# Design review: a minibinder for a PqqD family protein

The target, a PqqD family protein from Gammaproteobacteria: MDKTQYFYRTAIFTRKDNQVSLVDIEKPDDTTPMEDWMAIVVSLADGRHTVNELIAYMGSQYRSAPQELEDTLHSVLERLQEGKIVQLSEQAVELPYYLAEPIESLDIEKAKKLIKEDGYIHH

The starting design, a 64-residue minibinder: DEEKFVKNFLKFLLFLYKKAGASKKSVLEFFKFYAFFASLEGTEESKKFLKKLKKKMEEFEKEN

Modelled complex:
Amino acid sequence: MDKTQYFYRTAIFTRKDNQVSLVDIEKPDDTTPMEDWMAIVVSLADGRHTVNELIAYMGSQYRSAPQELEDTLHSVLERLQEGKIVQLSEQAVELPYYLAEPIESLDIEKAKKLIKEDGYIHH
Amino acid sequence: DEEKFVKNFLKFLLFLYKKAGASKKSVLEFFKFYAFFASLEGTEESKKFLKKLKKKMEEFEKEN
Repeated sequence: MDKTQYFYRTAIFTRKDNQVSLVDIEKPDDTTPMEDWMAIVVSLADGRHTVNELIAYMGSQYRSAPQELEDTLHSVLERLQEGKIVQLSEQAVELPYYLAEPIESLDIEKAKKLIKEDGYIHH
Repeated sequence: DEEKFVKNFLKFLLFLYKKAGASKKSVLEFFKFYAFFASLEGTEESKKFLKKLKKKMEEFEKEN
């Protein structure tokens, strides 16, 4: 994986009570919670961070940066792409309104309108 | 708390497998990711969590 690429989220998320979860805006009570390490990956997936920056940040979060961390994070990103949670880009990406902030920070009616116009699908 | 971790992990795997259409192999790799990061945290809670998840992963694999 090219570490100079940017990564960005393609799934709507919520941040409530220190829990980051994937969420369908049409079913806000039905959340898919993420463990803290994955929540960090998705939170940094704003289209303005590179894979190199993710690796550096994650390495700083643990007392001992393990040798396998980089390879593990590459595999994480590949699997999250298959899960339609993130994507990679050679250039920085400006996210759609409904992906730029957690659902709690959004005007819900505006977000639903833009989702419909863009054809976004929650899986 | 430990039970909640197991429920959340299984809910995430189900989301990937059933909703997002990820392959069974791809889903099984998430077990390795959870194990990797739990080992870095090293808490007794995370160790007990991993034991239960290993059992669930084995059950999932045997469905082949």

The site spanned target helices and neighbouring loops. The binder's first helix lay along the target loop from Asp30 to Glu35, with binder Phe12 and Phe15 supplying nonpolar packing. Its second helix set Phe30, Phe33, Tyr34, Phe36 and Phe37 against a helical surface that included target Trp37, Met38, Leu69, Thr72 and Arg79. All structures and binding effects described here were predicted computationally, and none was measured.

Step 1. Changing binder Phe37 to Val ranked far worse than the start. The ring had rested among target Trp37, Met58, Tyr62, Leu69 and Thr72, and the variant could not be placed reliably. Valine was probably too short to fill this largely hydrophobic pocket.

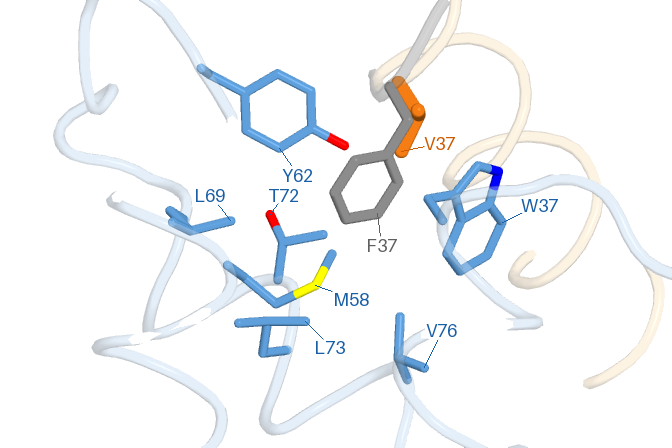
Phe37 (old, gray) to Val (new, orange), overlaid on the earlier pose with target Trp37, Met58 and Tyr62 (blue). Dashes in these pictures mark polar contacts in a single prediction; the text goes by what most predictions agree on, which may be fewer bonds.

Step 2. Binder Phe12 to Ser and Phe36 to Trp together scored far below the start. Phe12 had covered target Thr32, Met34, Met38 and Ile85, while Phe36 had met target Pro66, Glu68, Leu69 and Thr72. No dependable complex emerged. Either lost nonpolar surface or added bulk could have been responsible.

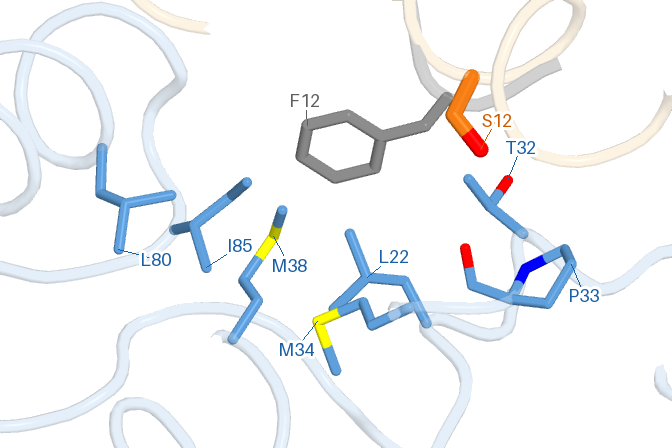
Phe12 to Ser on the earlier pose, near target Met34, Met38 and Ile85.

Step 3. Ala22 to Val, in the loop between the binder's first two helices, was predicted to boost binding greatly and gave the new working design. Alanine had made no steady contact, whereas valine leaned on target Glu82. The branched side chain may have seated the loop better, although other contacts were lost, including binder Ala20's backbone hydrogen bond to target Lys84.

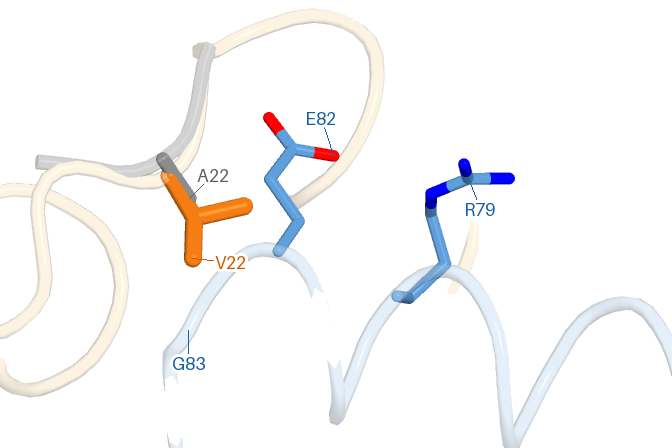
Ala22 to Val, with target Arg79, Glu82 and Gly83.

Step 4. Binder Leu40 to Phe was predicted to be strongly deleterious. Leucine had fitted against target Tyr62 and Pro66, but the variant had no convincing placement. A larger, rigid ring may not have suited that space.

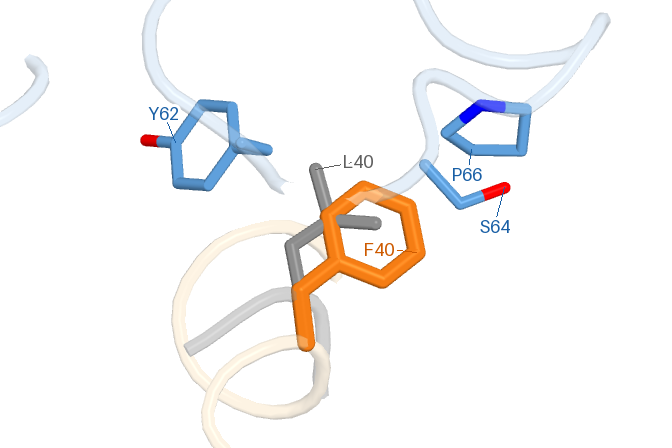
Leu40 to Phe on the earlier pose, beside target Tyr62, Ser64 and Pro66.

Step 5. Binder Phe33 to Asp with Glu63 to Lys ranked worse. Aspartate gave up the ring's packing on target Trp37 and Arg79, kept Val76, met Thr72 and hydrogen-bonded to Ser75. Salt bridges to target Asp30 and Arg79 also disappeared. Binder position 63 held no stable contact in either form, so position 33 seemed the likelier cause, though it was not isolated.

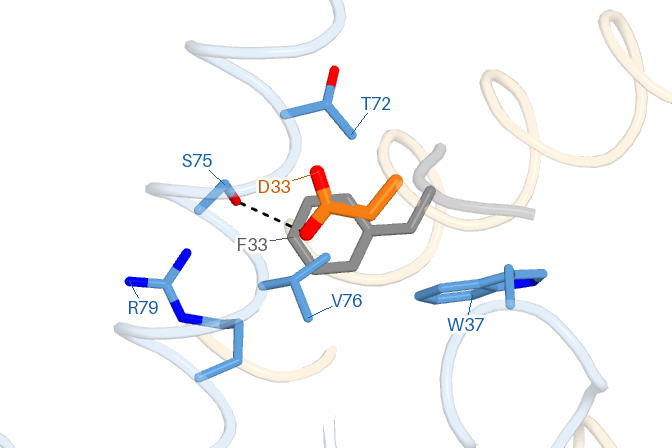
Phe33 to Asp, with target Trp37, Ser75 and Arg79.

Step 6. With Lys11 to Arg and Phe37 to Asn, the binder scored far below the working design. It shifted to a different pose in which neither new residue engaged the target, losing Lys11's salt bridge to target Asp30 and Phe37's packing. As in step 1, removing the ring from its pocket was a plausible cause.

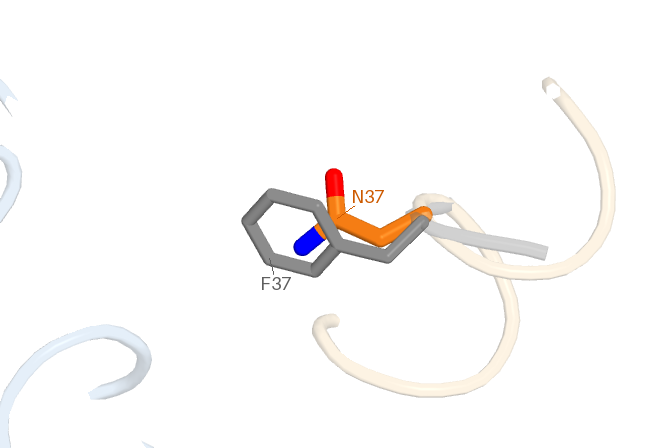
Phe37 to Asn, with the old binder overlaid on the new pose.

Step 7. Binder Phe5 to Arg and Lys11 to Ser ranked better, and both entered the working design. Arg5 formed a salt bridge with target Glu35, where phenylalanine had only packed. Ser11 merely grazed target Thr32 and Pro33, giving up lysine's bonds to Asp30 and the Thr31 backbone. Binder Tyr34 also gained packing on target Trp37 and Met38. These gains may have outweighed both that loss and the approach of binder Glu41 to the like-charged target Glu35.

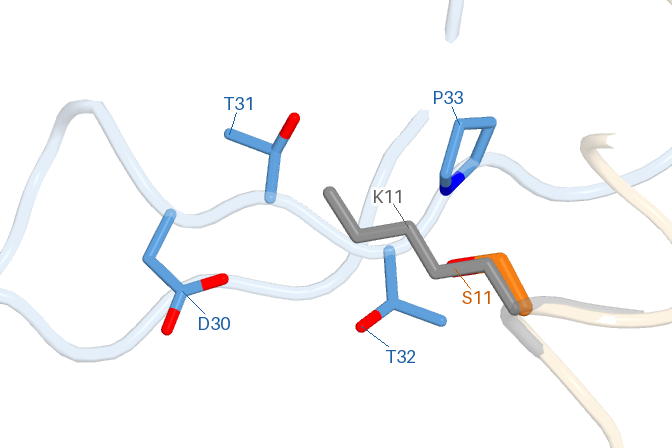
Lys11 to Ser, alongside target Asp30 through Pro33.

Step 8. Binder Phe36 to Gln was predicted to diminish binding. The pose changed, and glutamine kept none of the ring's contacts with target Pro66, Glu68, Leu69 and Thr72. A flexible amide was presumably a poor substitute for a broad nonpolar face.

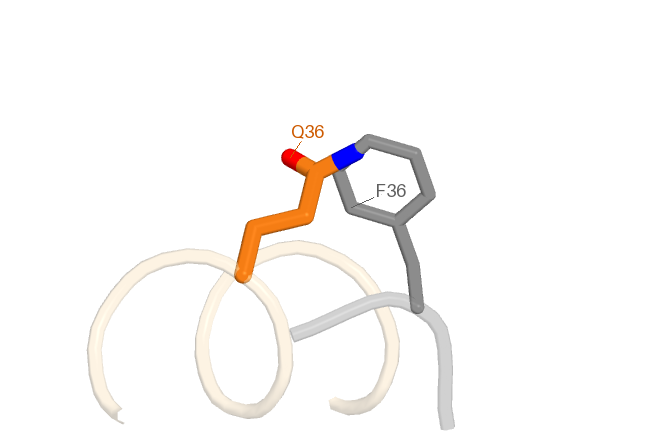
Phe36 to Gln, with the old binder superimposed on the new pose.

Step 9. Binder Ser11 to Lys, Phe15 to Trp, Phe30 to Met and Phe33 to Asp were together predicted to be neutral and were not kept. Lys11 recovered its bonds to target Asp30 and Thr31, and Trp15 exchanged target His123 for Ile85 and His122. Met30 held target Met38 and Arg79 but lost Leu80, while Asp33 again bonded to target Ser75. Gains and losses apparently balanced.

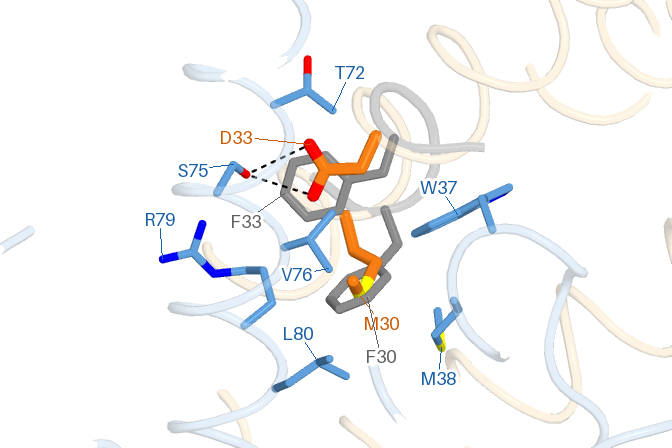
Phe33 to Asp and Phe30 to Met, with target Met38, Ser75 and Arg79.

Step 10. A variant combining Tyr17 to Phe, Lys19 to Asn, Phe33 to Asp and Tyr34 to Phe scored below the working design. Binder position 17 stayed out of contact, and Phe34 preserved tyrosine's packing. Asn19 traded a salt bridge with target Asp30 for a hydrogen bond to the His123 backbone. That trade, or Asp33's loss of target Trp37 and Arg79, may have been the cost.

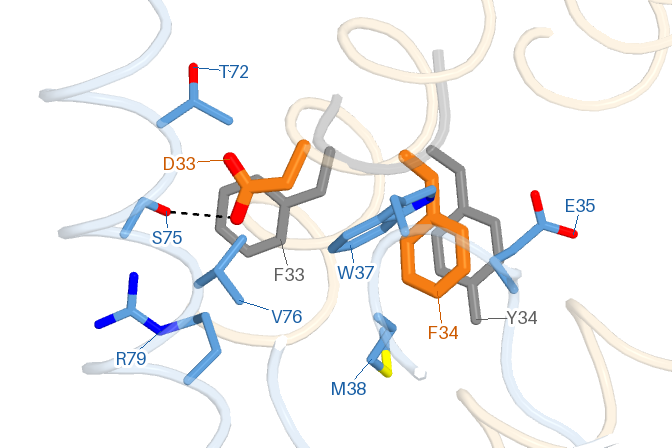
Phe33 to Asp and Tyr34 to Phe, with target Glu35, Trp37 and Ser75.

Step 11. Leu50 to Ile, in the binder's third helix, ranked about the same and was not adopted. Neither side chain had a lasting target contact, consistent with a mild swap outside the interface.

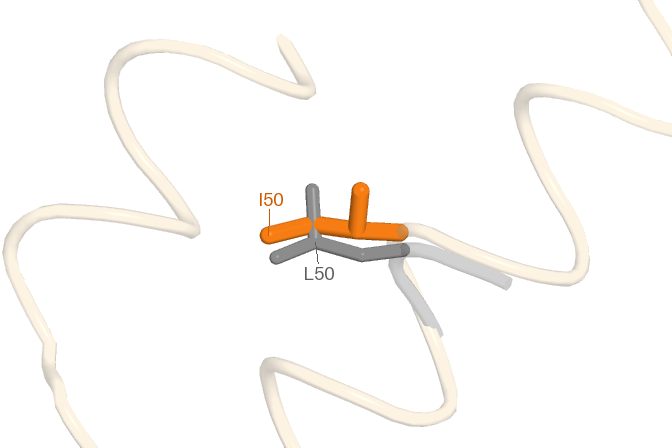
Leu50 to Ile, with no target residue near enough to draw.

Step 12. Binder Phe30 to Leu with Phe33 to Asp scored level with the working design, which stood. Leu30 retained target Arg79 but let go of Met38 and Leu80, and Asp33 made its hydrogen bond to target Ser75. The two rings therefore appeared replaceable, at least as a pair.

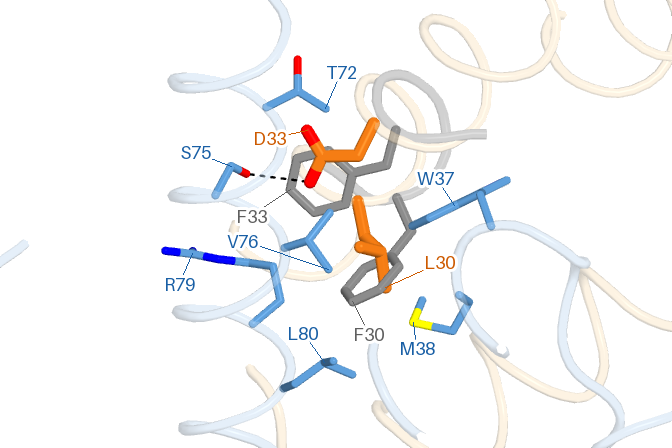
Phe33 to Asp and Phe30 to Leu, with target Ser75, Arg79 and Leu80.

Step 13. Pairing binder Phe15 to Tyr with Phe33 to Asp was predicted to be neutral, and neither was carried forward. Tyr15 kept target Leu22, Thr32 and His123 and added His122, while Asp33 again swapped ring packing for a bond to target Ser75. With step 9, this suggested that binder position 15 accepted several aromatic side chains.

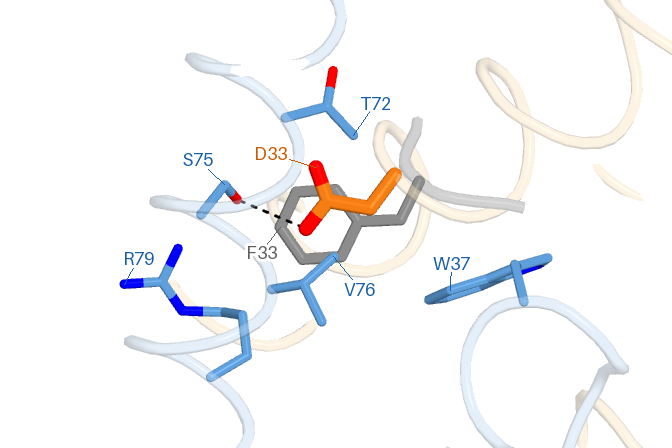
Phe33 to Asp, facing target Thr72, Ser75 and Val76.

Step 14. Binder Arg5 to Val, Phe15 to Val, Ala20 to Glu and Tyr34 to Phe ranked far worse. The complex could not be modelled with confidence. The changes removed the charge paired with target Glu35, shrank the side chain over target Leu22, and put an acid where alanine had met target Gly83. Any of these could have hurt, while Phe34 had at least kept its contacts in step 10.

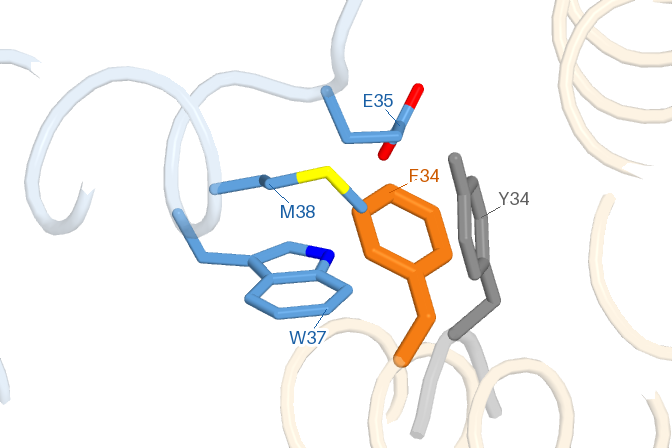
Tyr34 to Phe on the earlier pose, with target Glu35, Trp37 and Met38.

Step 15. Together, binder Ala20 to Tyr, Ser26 to His, Phe30 to Glu and Tyr34 to Leu were predicted to diminish binding sharply. Tyr20 still met target Gly83, but His26 lost serine's hydrogen bonds to target Arg79 and Glu82. Glu30 only brushed target Met38 and Arg79, and Leu34 no longer reached target Trp37 or Met38. Binder Val22 also parted from target Glu82, so the damage was probably shared.

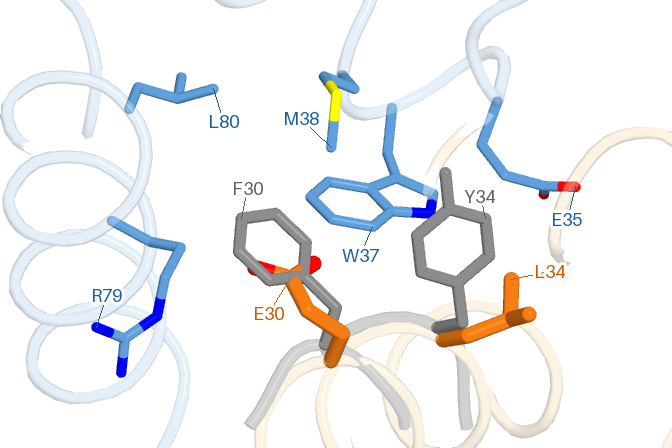
Tyr34 to Leu and Phe30 to Glu, with target Trp37, Met38 and Arg79.

Step 16. Binder Phe9 to Ala, Ser11 to Lys, Phe30 to Leu and Phe33 to Asp scored above the working design, and all were adopted. Lys11 regained target Asp30 and the Thr31 backbone, Leu30 lay against target Val76 and Arg79, and Asp33 bonded to target Ser75. Binder Phe12 added target Leu22 and Leu80. Since Leu30 and Asp33 had been neutral in step 12, the gain seemed to require Ala9, Lys11 or both. Position 9 had no steady contact before or after, leaving any contribution from it unexplained.

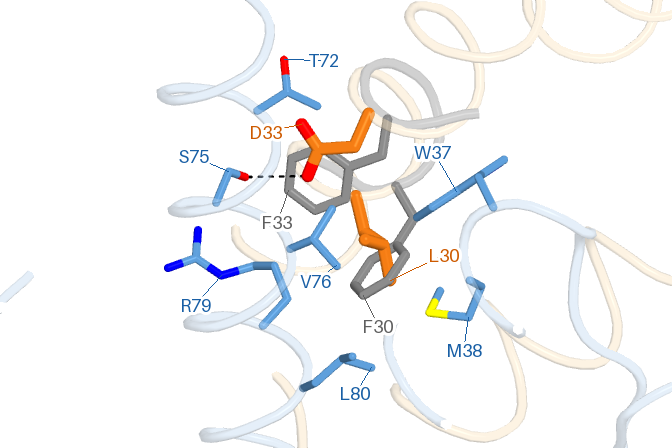
Phe33 to Asp and Phe30 to Leu, against target Ser75, Val76 and Arg79.

Step 17. Binder Tyr34 to Arg with Phe49 to Ile was predicted to be highly deleterious. Tyr34 had covered target Glu35, Trp37 and Met38, whereas Phe49 had only skimmed Glu35. No reliable pose was found. Despite the nearby acid, arginine probably could not replace a ring on the two hydrophobic residues.

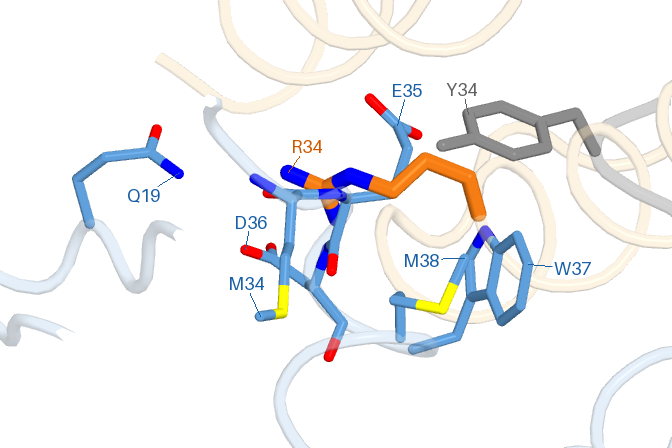
Tyr34 to Arg on the earlier pose, near target Glu35, Trp37 and Met38.

Step 18. Binder Lys11 to Arg ranked about the same, so lysine stayed. Arginine reproduced the salt bridge to target Asp30, the Thr31 backbone bond and the packing on Pro33. This supported Phe37 to Asn as the cause of the drop in step 6.

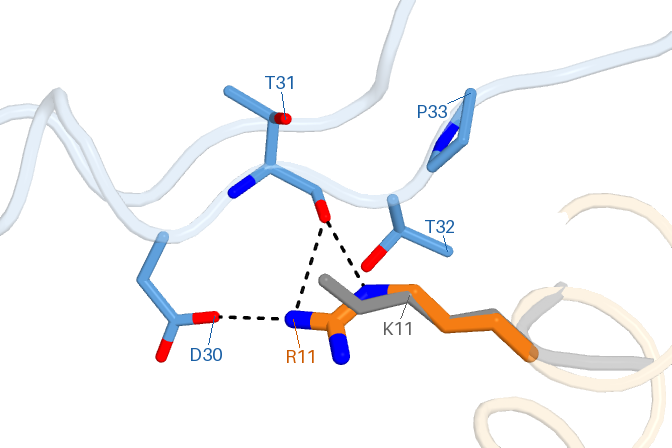
Lys11 to Arg, with target Asp30, Thr31 and Pro33.

The best design overall came from step 16: DEEKRVKNALKFLLFLYKKAGVSKKSVLELFKDYAFFASLEGTEESKKFLKKLKKKMEEFEKEN

It differed from the start by Phe5 to Arg, Phe9 to Ala, Ala22 to Val, Phe30 to Leu and Phe33 to Asp. It ranked far better than the start, and its interface was predicted with confidence.

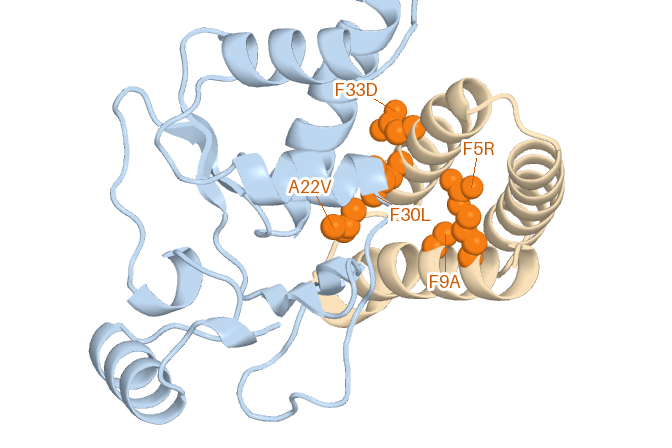
The final complex, with the target pale blue, the binder pale orange and side chains that differ from the start as orange spheres.

The predictions favored a hydrophobic centre on the binder: Phe37 in the pocket by target Trp37, Met58 and Tyr62, flanked by Phe36 and Leu40. Aromatic rings also appeared preferred at binder positions 12, 15 and 34, though that evidence came from combined changes. At the edges, the predictions favored Val22 against target Glu82 and, less directly, Arg5 opposite target Glu35 and lysine or arginine at position 11 opposite target Asp30. Binder positions 30 and 33 were more permissive, accepting leucine and aspartate together. The predictions argued against small or polar residues at binder position 37, glutamine at 36 and phenylalanine at 40, and more tentatively against removing the rings at 12, 15 or 34.